Engineer: What surface does this nanobody cover on its target, a DUF1902 domain-containing protein from Hyphomicrobiales?

The target: MSEKLRVICYQDHGVWLAQALEHDICVQADSLDDLYGRLEVAVRLESESGGLDNIAPAPAHFQRMWDKKAGSYTPMSANSDHYEMALAA

The starting nanobody: EVQLVESGGGLVQPGGSLRLSCAASGVTFSNNDMGWFRQAPGKGREFVATHLTINGGGRTNYADSVKGRFTISRDNAGNSVYLQMNSLRAEDTAVYYCLFAELSSTGRPYIGFYWGQGTQVTVSS

The predicted pose of the binder on its target:
């Protein structure tokens, strides 16, 4: 059981994506600063609507992206108690 | 482009009722997640209610502080969500924001989050 959600952030065709590892929740944003806020909303929607326990882990290649991460990332507005965020290489 | 139009806010006495409406337009995908959040002066934005679509099985959920008094519902013919607020209390006073969370056609990722401009609800004797 994870104490925090691990979240890998990456760009695809000029758009930012944030993918949680322990539960397959993913959000998209035009900027990295917006990404955290969108992720928080998505996780709140899912957890408030039945909890996260029944949401399967992310596809395995995201774990490999995590292992190769460029480094940790903490948005100014983030509550780091809930998430460990990293930038993909 | 998705646009949200909120209505139904106002001034009401404790114990009274209001019905908030939020209509989404410009939607290019099927069922999407919707919800209501509120913000009282000097406070952060607080969860009120959600209505999840196919990925959430049509499930609804409520903050403990409003459970039994508020009901979220959705118009099947359109992308509209409602919040029926009964037995209103002074602590329900806030700006209420509608949220529309757009999912990709495959059900992931969330590709858009849209907020209304907010509608004021004031509960005052």

Analyst: It covers a strand around target Cys26 to Gln28, a helix running through Arg38 to Glu48, and adjoining loops. CDR3 lies against the strand and helix, while CDR2 and the framework meet the helix's far end. Numbering is sequential along each chain, not by an antibody scheme. All structures and effects on binding here are computed, not measured.

Engineer: Binder Leu99, in CDR3, rests against Val41 and Leu45 of the target helix. What does L99F do?

Analyst: It is predicted to weaken binding. Phenylalanine keeps Leu45 but loses Val41, and although binder Phe47 gains a contact, several others disappear. The ring probably fits this hydrophobic patch less well.

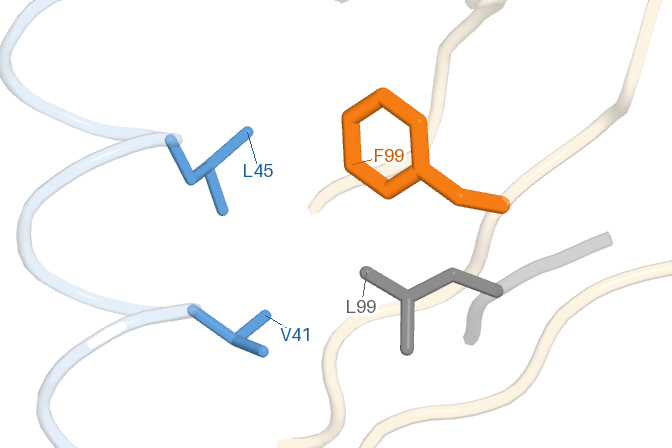
L99F beside target Val41 and Leu45, with the old side chain gray, the new one orange and target residues blue. These views use one predicted model apiece and draw its polar contacts as dashes; some don't hold up in repeat predictions, and the text doesn't count them.

Engineer: And I111Y, where the binder's isoleucine touches target Gln28?

Analyst: That mutant underperforms in silico. It has no reliable pose, so I can only infer that tyrosine is too bulky beside the strand.

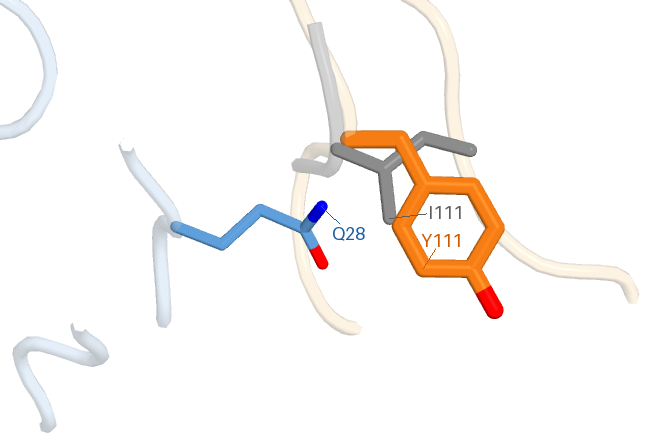
I111Y with target Gln28.

Engineer: Binder Tyr110 forms backbone hydrogen bonds with target Cys26 and Gln28, lies against Val27 and Ala42, and hydrogen-bonds to Glu46. What about Y110A?

Analyst: The modelled interaction gets much weaker, and the binder's placement becomes uncertain. Alanine could keep the backbone bonds, so the side chain bridging strand and helix likely matters.

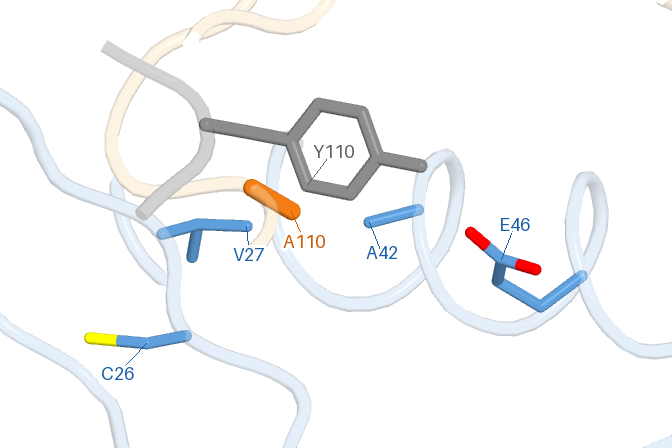
Y110A with target Cys26, Val27, Ala42 and Glu46.

Engineer: Binder Phe113 touches target Val27, Arg38, Val41 and Ala42. How does F113E fare?

Analyst: It is expected to be a far stronger binder and becomes the current lead. Glutamate gives up Val27 and Ala42 but stays against Arg38 and Val41, forming a salt bridge with the arginine. Pairing that charge apparently outweighs the lost hydrophobic contact.

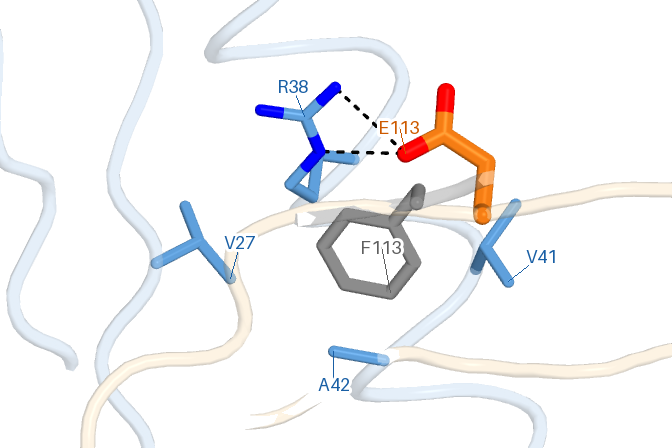
F113E with target Val27, Arg38, Val41 and Ala42.

Engineer: In that lead, binder Pro109 lies along target Cys26, Val27 and Gln28. What follows from P109T?

Analyst: It outperforms the lead in silico and is carried forward. Threonine touches the same residues, so contacts don't explain the gain. Its preference for an extended backbone may help neighboring Tyr110 pair with the strand.

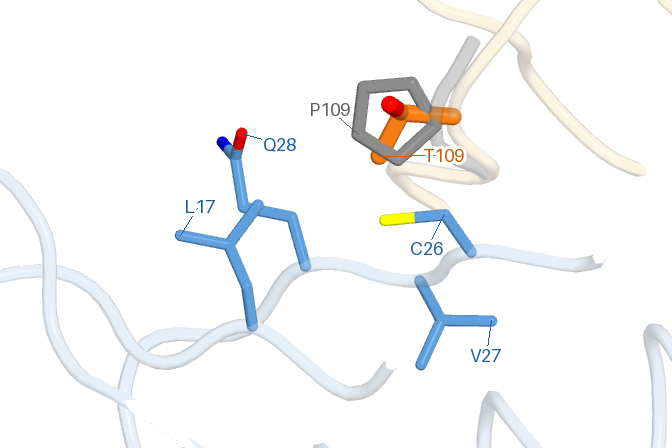
P109T with target Leu17, Cys26, Val27 and Gln28.

Engineer: Binder Ile111 now touches target Gln28 and has a backbone hydrogen bond to Arg38. What about I111V?

Analyst: Predicted binding is about the same, so isoleucine stays. Valine preserves both interactions, suggesting that the extra carbon contributes little.

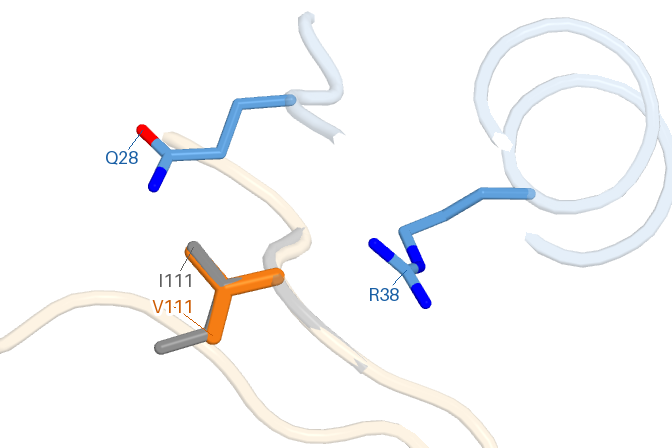
I111V with target Gln28 and Arg38.

Engineer: R59L+E113W changes binder Arg59 in CDR2, which hydrogen-bonds to the backbone of target Ser49, and Glu113, the partner of Arg38. The result?

Analyst: The pair is predicted to weaken binding sharply, leaving no dependable pose. Tryptophan cannot form the salt bridge, a plausible cause, though the two substitutions can't be separated.

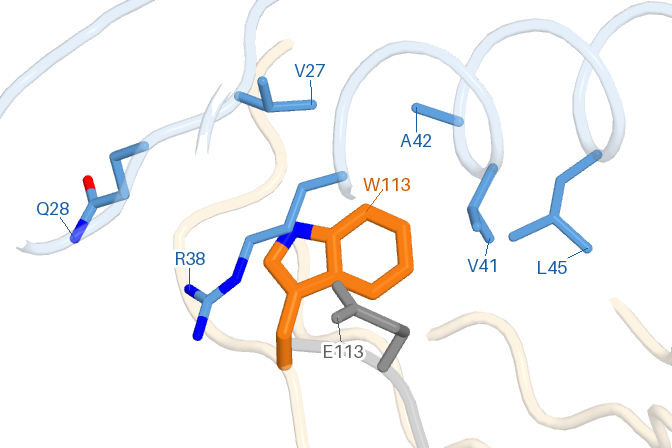
E113W with nearby target residues, including Val27, Arg38, Val41 and Leu45.

Engineer: What if Y110D puts an acid in place of the binder tyrosine spanning the target's strand and helix?

Analyst: This mutant underperforms badly in silico, and the prediction settles on no clear arrangement. Aspartate is probably too short and polar to cover target Val27 and Ala42, and Glu46 could repel it.

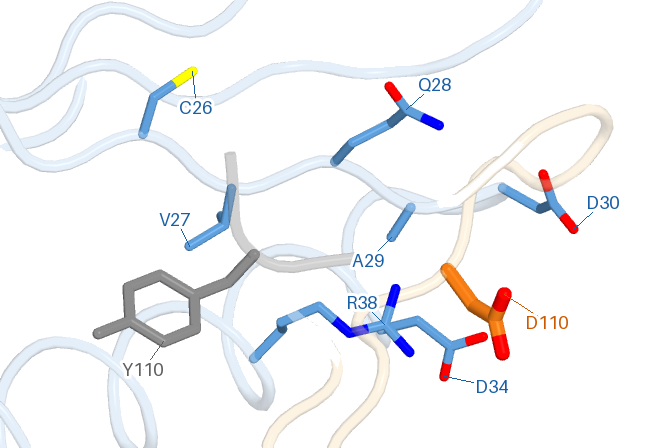
Y110D laid onto the earlier design's pose, with target residues including Cys26, Val27, Gln28 and Arg38.

Engineer: Y110P+I111L alters that tyrosine and its neighbor, which contacts target Gln28 and Arg38. What happens?

Analyst: It is expected to be a much weaker binder, with no trustworthy placement. Proline lacks both the aromatic ring and the backbone NH used in strand pairing. That could suffice, but leucine's share is unknown.

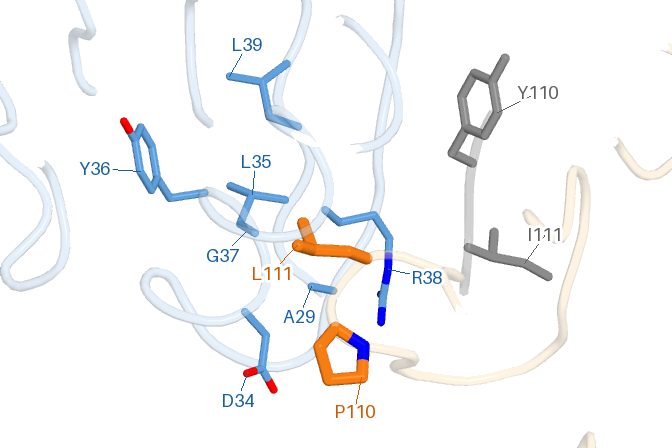
Y110P+I111L laid onto the earlier design's pose, with target residues including Ala29, Asp34 and Arg38.

Engineer: And I111W alone, at that binder position beside target Gln28 and Arg38?

Analyst: The modelled interaction gets far weaker, and the pose is unresolved. With valine tolerated and both aromatics unfavorable, the site seems to need something compact.

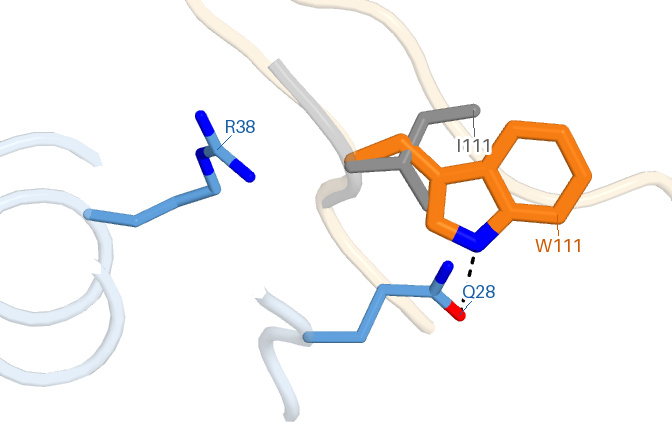
I111W with target Gln28 and Arg38.

Engineer: R59T+Y110F changes the binder residues that hydrogen-bond to target Ser49 and Glu46. How does it compare?

Analyst: It falls far below the current lead in silico. Thr59 makes no lasting contact. Phe110 keeps the backbone pairing and touches target Val27, Arg38, Ala42, Leu45 and Glu46, but has no hydroxyl to bond with Glu46. Either lost hydrogen bond could contribute.

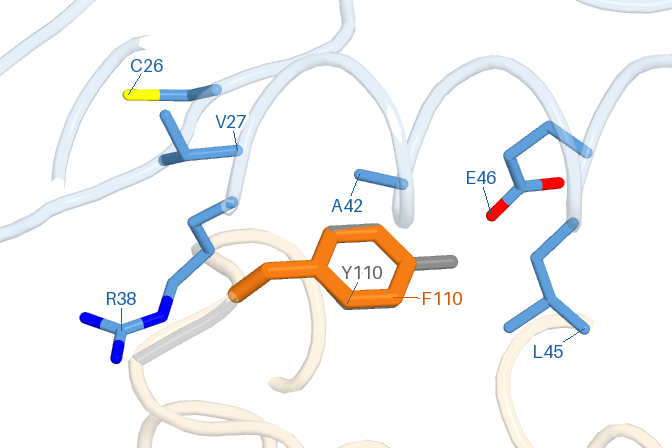
Y110F with target Cys26, Val27, Arg38, Ala42, Leu45 and Glu46.

Engineer: Binder Gly112 only grazes target Arg38. What does G112Q bring?

Analyst: It is predicted to weaken binding greatly. Glutamine also just brushes Arg38, so the contacts offer no explanation. Perhaps CDR3 needs a backbone shape that glycine adopts more easily.

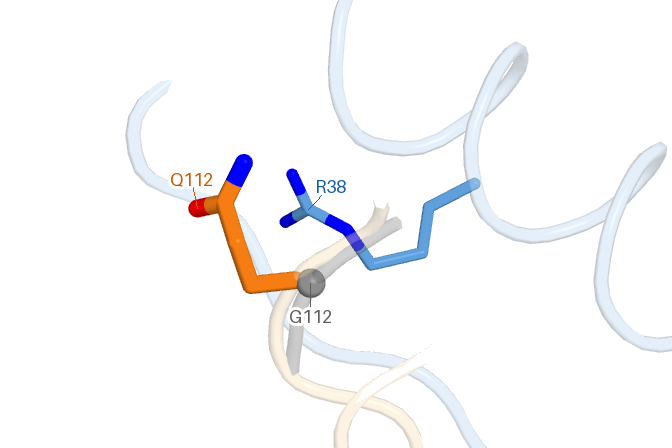
G112Q with target Arg38.

Engineer: Binder Thr50 hydrogen-bonds to target Ser49, and Glu113 meets Arg38 and Val41. What about T50K+E113Y?

Analyst: A far weaker binder is expected, and no convincing pose emerges. Tyrosine removes the charge pair, and lysine may crowd the CDR2 contact. Either could be responsible.

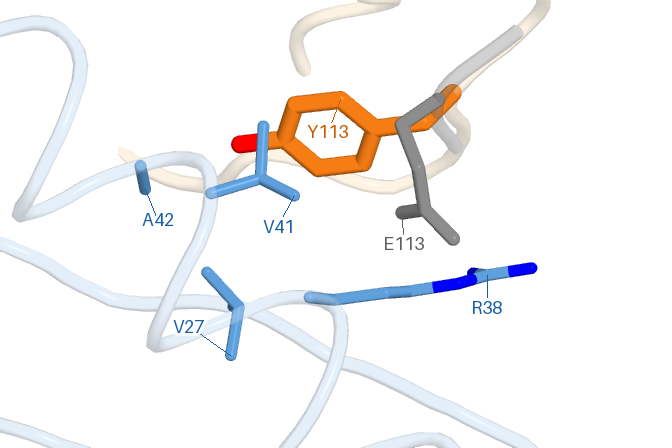
E113Y with target Val27, Arg38, Val41 and Ala42.

Engineer: Binder Asp33, in CDR1, sits near the like charge of target Glu46, while Arg59 bonds to the Ser49 backbone. What does D33N+R59S do?

Analyst: The modelled interaction gets stronger, making this the current lead. Asn33 lightly touches target Leu45 and Glu46, Ser59 has no persistent contact, and binder Phe37 gains Leu45. Relief of repulsion is plausible, though neither substitution is isolated. The Arg59 bond appears dispensable here, which points suspicion at the missing hydroxyl in R59T+Y110F.

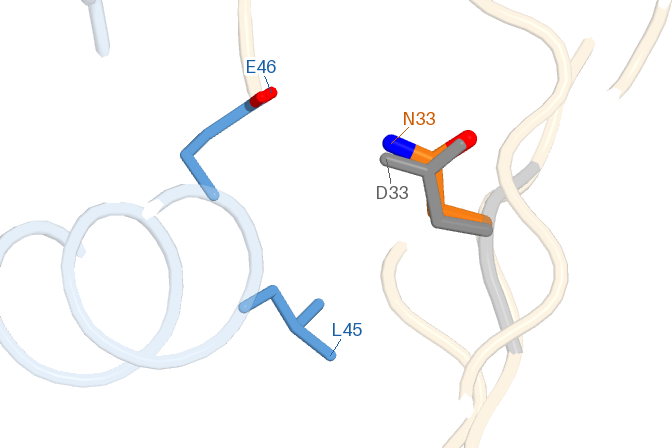
D33N with target Leu45 and Glu46.

Engineer: S104G+E113L combines a binder CDR3 serine that has no stable target contact with the glutamate facing Arg38. The outcome?

Analyst: It underperforms heavily in silico. Gly104 stays clear of the target. Leu113 still touches Arg38 and Val41 but without a salt bridge, and binder Thr50 and Arg108 lose hydrogen bonds. This fits a need for negative charge at 113, although glycine might also loosen the loop.

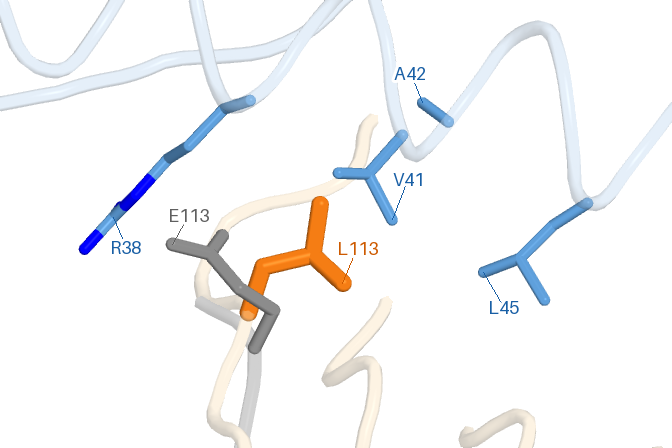
E113L with target Arg38, Val41, Ala42 and Leu45.

Engineer: Binder Thr109 follows the target strand from Cys26 to Gln28. How about T109W?

Analyst: Binding is predicted to weaken substantially. Tryptophan reaches target Leu17 but loses Gln28. Despite some gains elsewhere, binder Thr50 and Leu52 let go of Ser49, and Tyr110 of Arg38. The large ring may shift the whole nanobody.

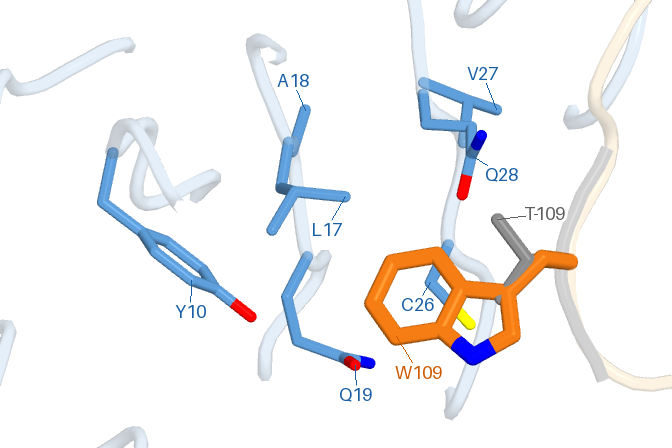
T109W with target residues including Leu17, Gln19, Cys26, Val27 and Gln28.

Engineer: Binder Thr50 bonds to target Ser49, while Arg108 hydrogen-bonds to Gln19 and forms a salt bridge with Asp24. What comes of T50N+R108E?

Analyst: That mutant is expected to be a weaker binder. Asn50 only skims Ser49, and Glu108 loses both partners, retaining a faint contact with Cys26. An acid near Asp24 is likely unfavorable, but the loss at Ser49 may count too.

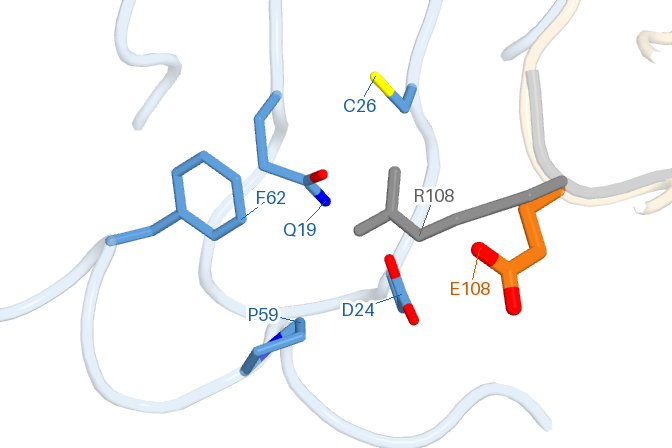
R108E with target Gln19, Asp24, Cys26, Pro59 and Phe62.

Engineer: L99M+T109M puts methionines at the binder sites covering target Val41 and Leu45 and the Cys26 to Gln28 strand. What is predicted?

Analyst: The modelled interaction gets markedly weaker. Met99 keeps Leu45 but loses Val41, while Met109 holds the strand and adds Leu17. Flexible side chains may fit these sites less snugly, though I can't divide the effect between them.

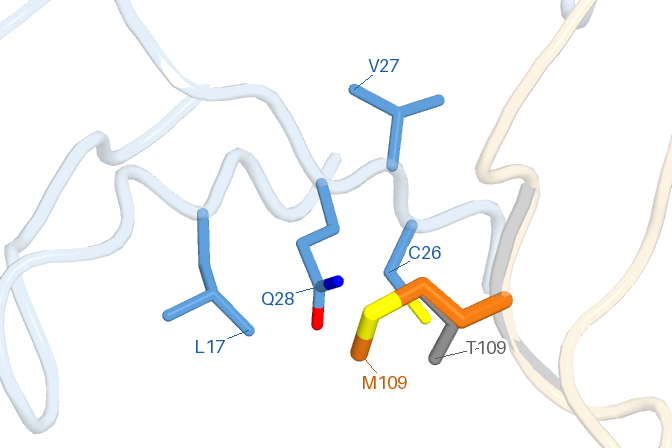
T109M with target Leu17, Cys26, Val27 and Gln28.

Engineer: Binder Ile54, in CDR2, makes no regular contact, and Leu99 covers target Val41 and Leu45. What about I54R+L99I?

Analyst: In silico it is roughly level with the current lead, which stays. Arg54 forms a salt bridge with target Glu46 and binder Asn33 gains a hydrogen bond to Ser49, but Ile99 loses Val41 and binder Arg45 loses a backbone bond to Arg44. Gains and losses may cancel.

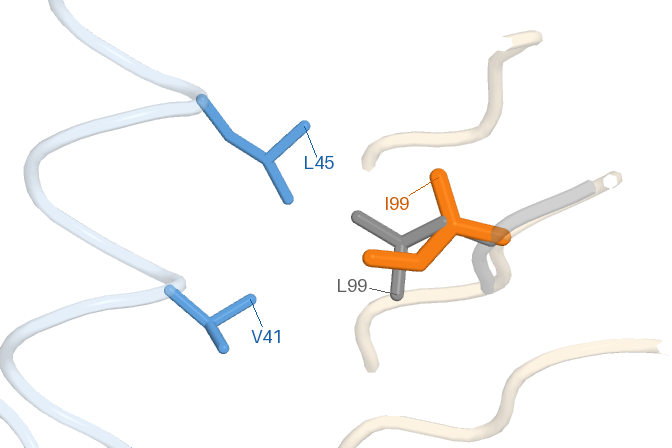
L99I with target Val41 and Leu45.

Engineer: Which design is best overall?

Analyst: The one carrying D33N+R59S+P109T+F113E. It is predicted to bind far more strongly than the start, with a confidently modelled interface.

Its sequence: EVQLVESGGGLVQPGGSLRLSCAASGVTFSNNNMGWFRQAPGKGREFVATHLTINGGGSTNYADSVKGRFTISRDNAGNSVYLQMNSLRAEDTAVYYCLFAELSSTGRTYIGEYWGQGTQVTVSS

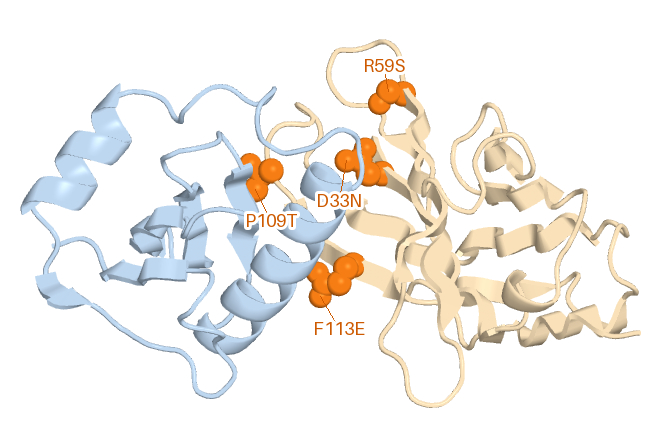
The final complex, with the target pale blue, the binder pale orange and the side chains that differ from the start as orange spheres.

Engineer: So what does this target want from a binder?

Analyst: The predictions favor a CDR3 that pairs with the target strand and answers the nearby charges. Binder Tyr110 is central, with its backbone bonded to Cys26 and Gln28, its ring between strand and helix, and its hydroxyl at Glu46. Around it they favor threonine at 109, isoleucine or valine at 111, glycine at 112, and glutamate at 113 facing target Arg38. Leucine at 99 covers both Val41 and Leu45, and the binder's framework and CDR2 hold the helix end through Ser49.

With less certainty, since the evidence comes from paired substitutions, they favor arginine at 108 opposite target Asp24, threonine at 50, and a neutral residue at 33 near Glu46. They disfavor aromatic bulk at binder positions 99, 109 and 111, replacing Tyr110 or Gly112, and giving up the charge at 113.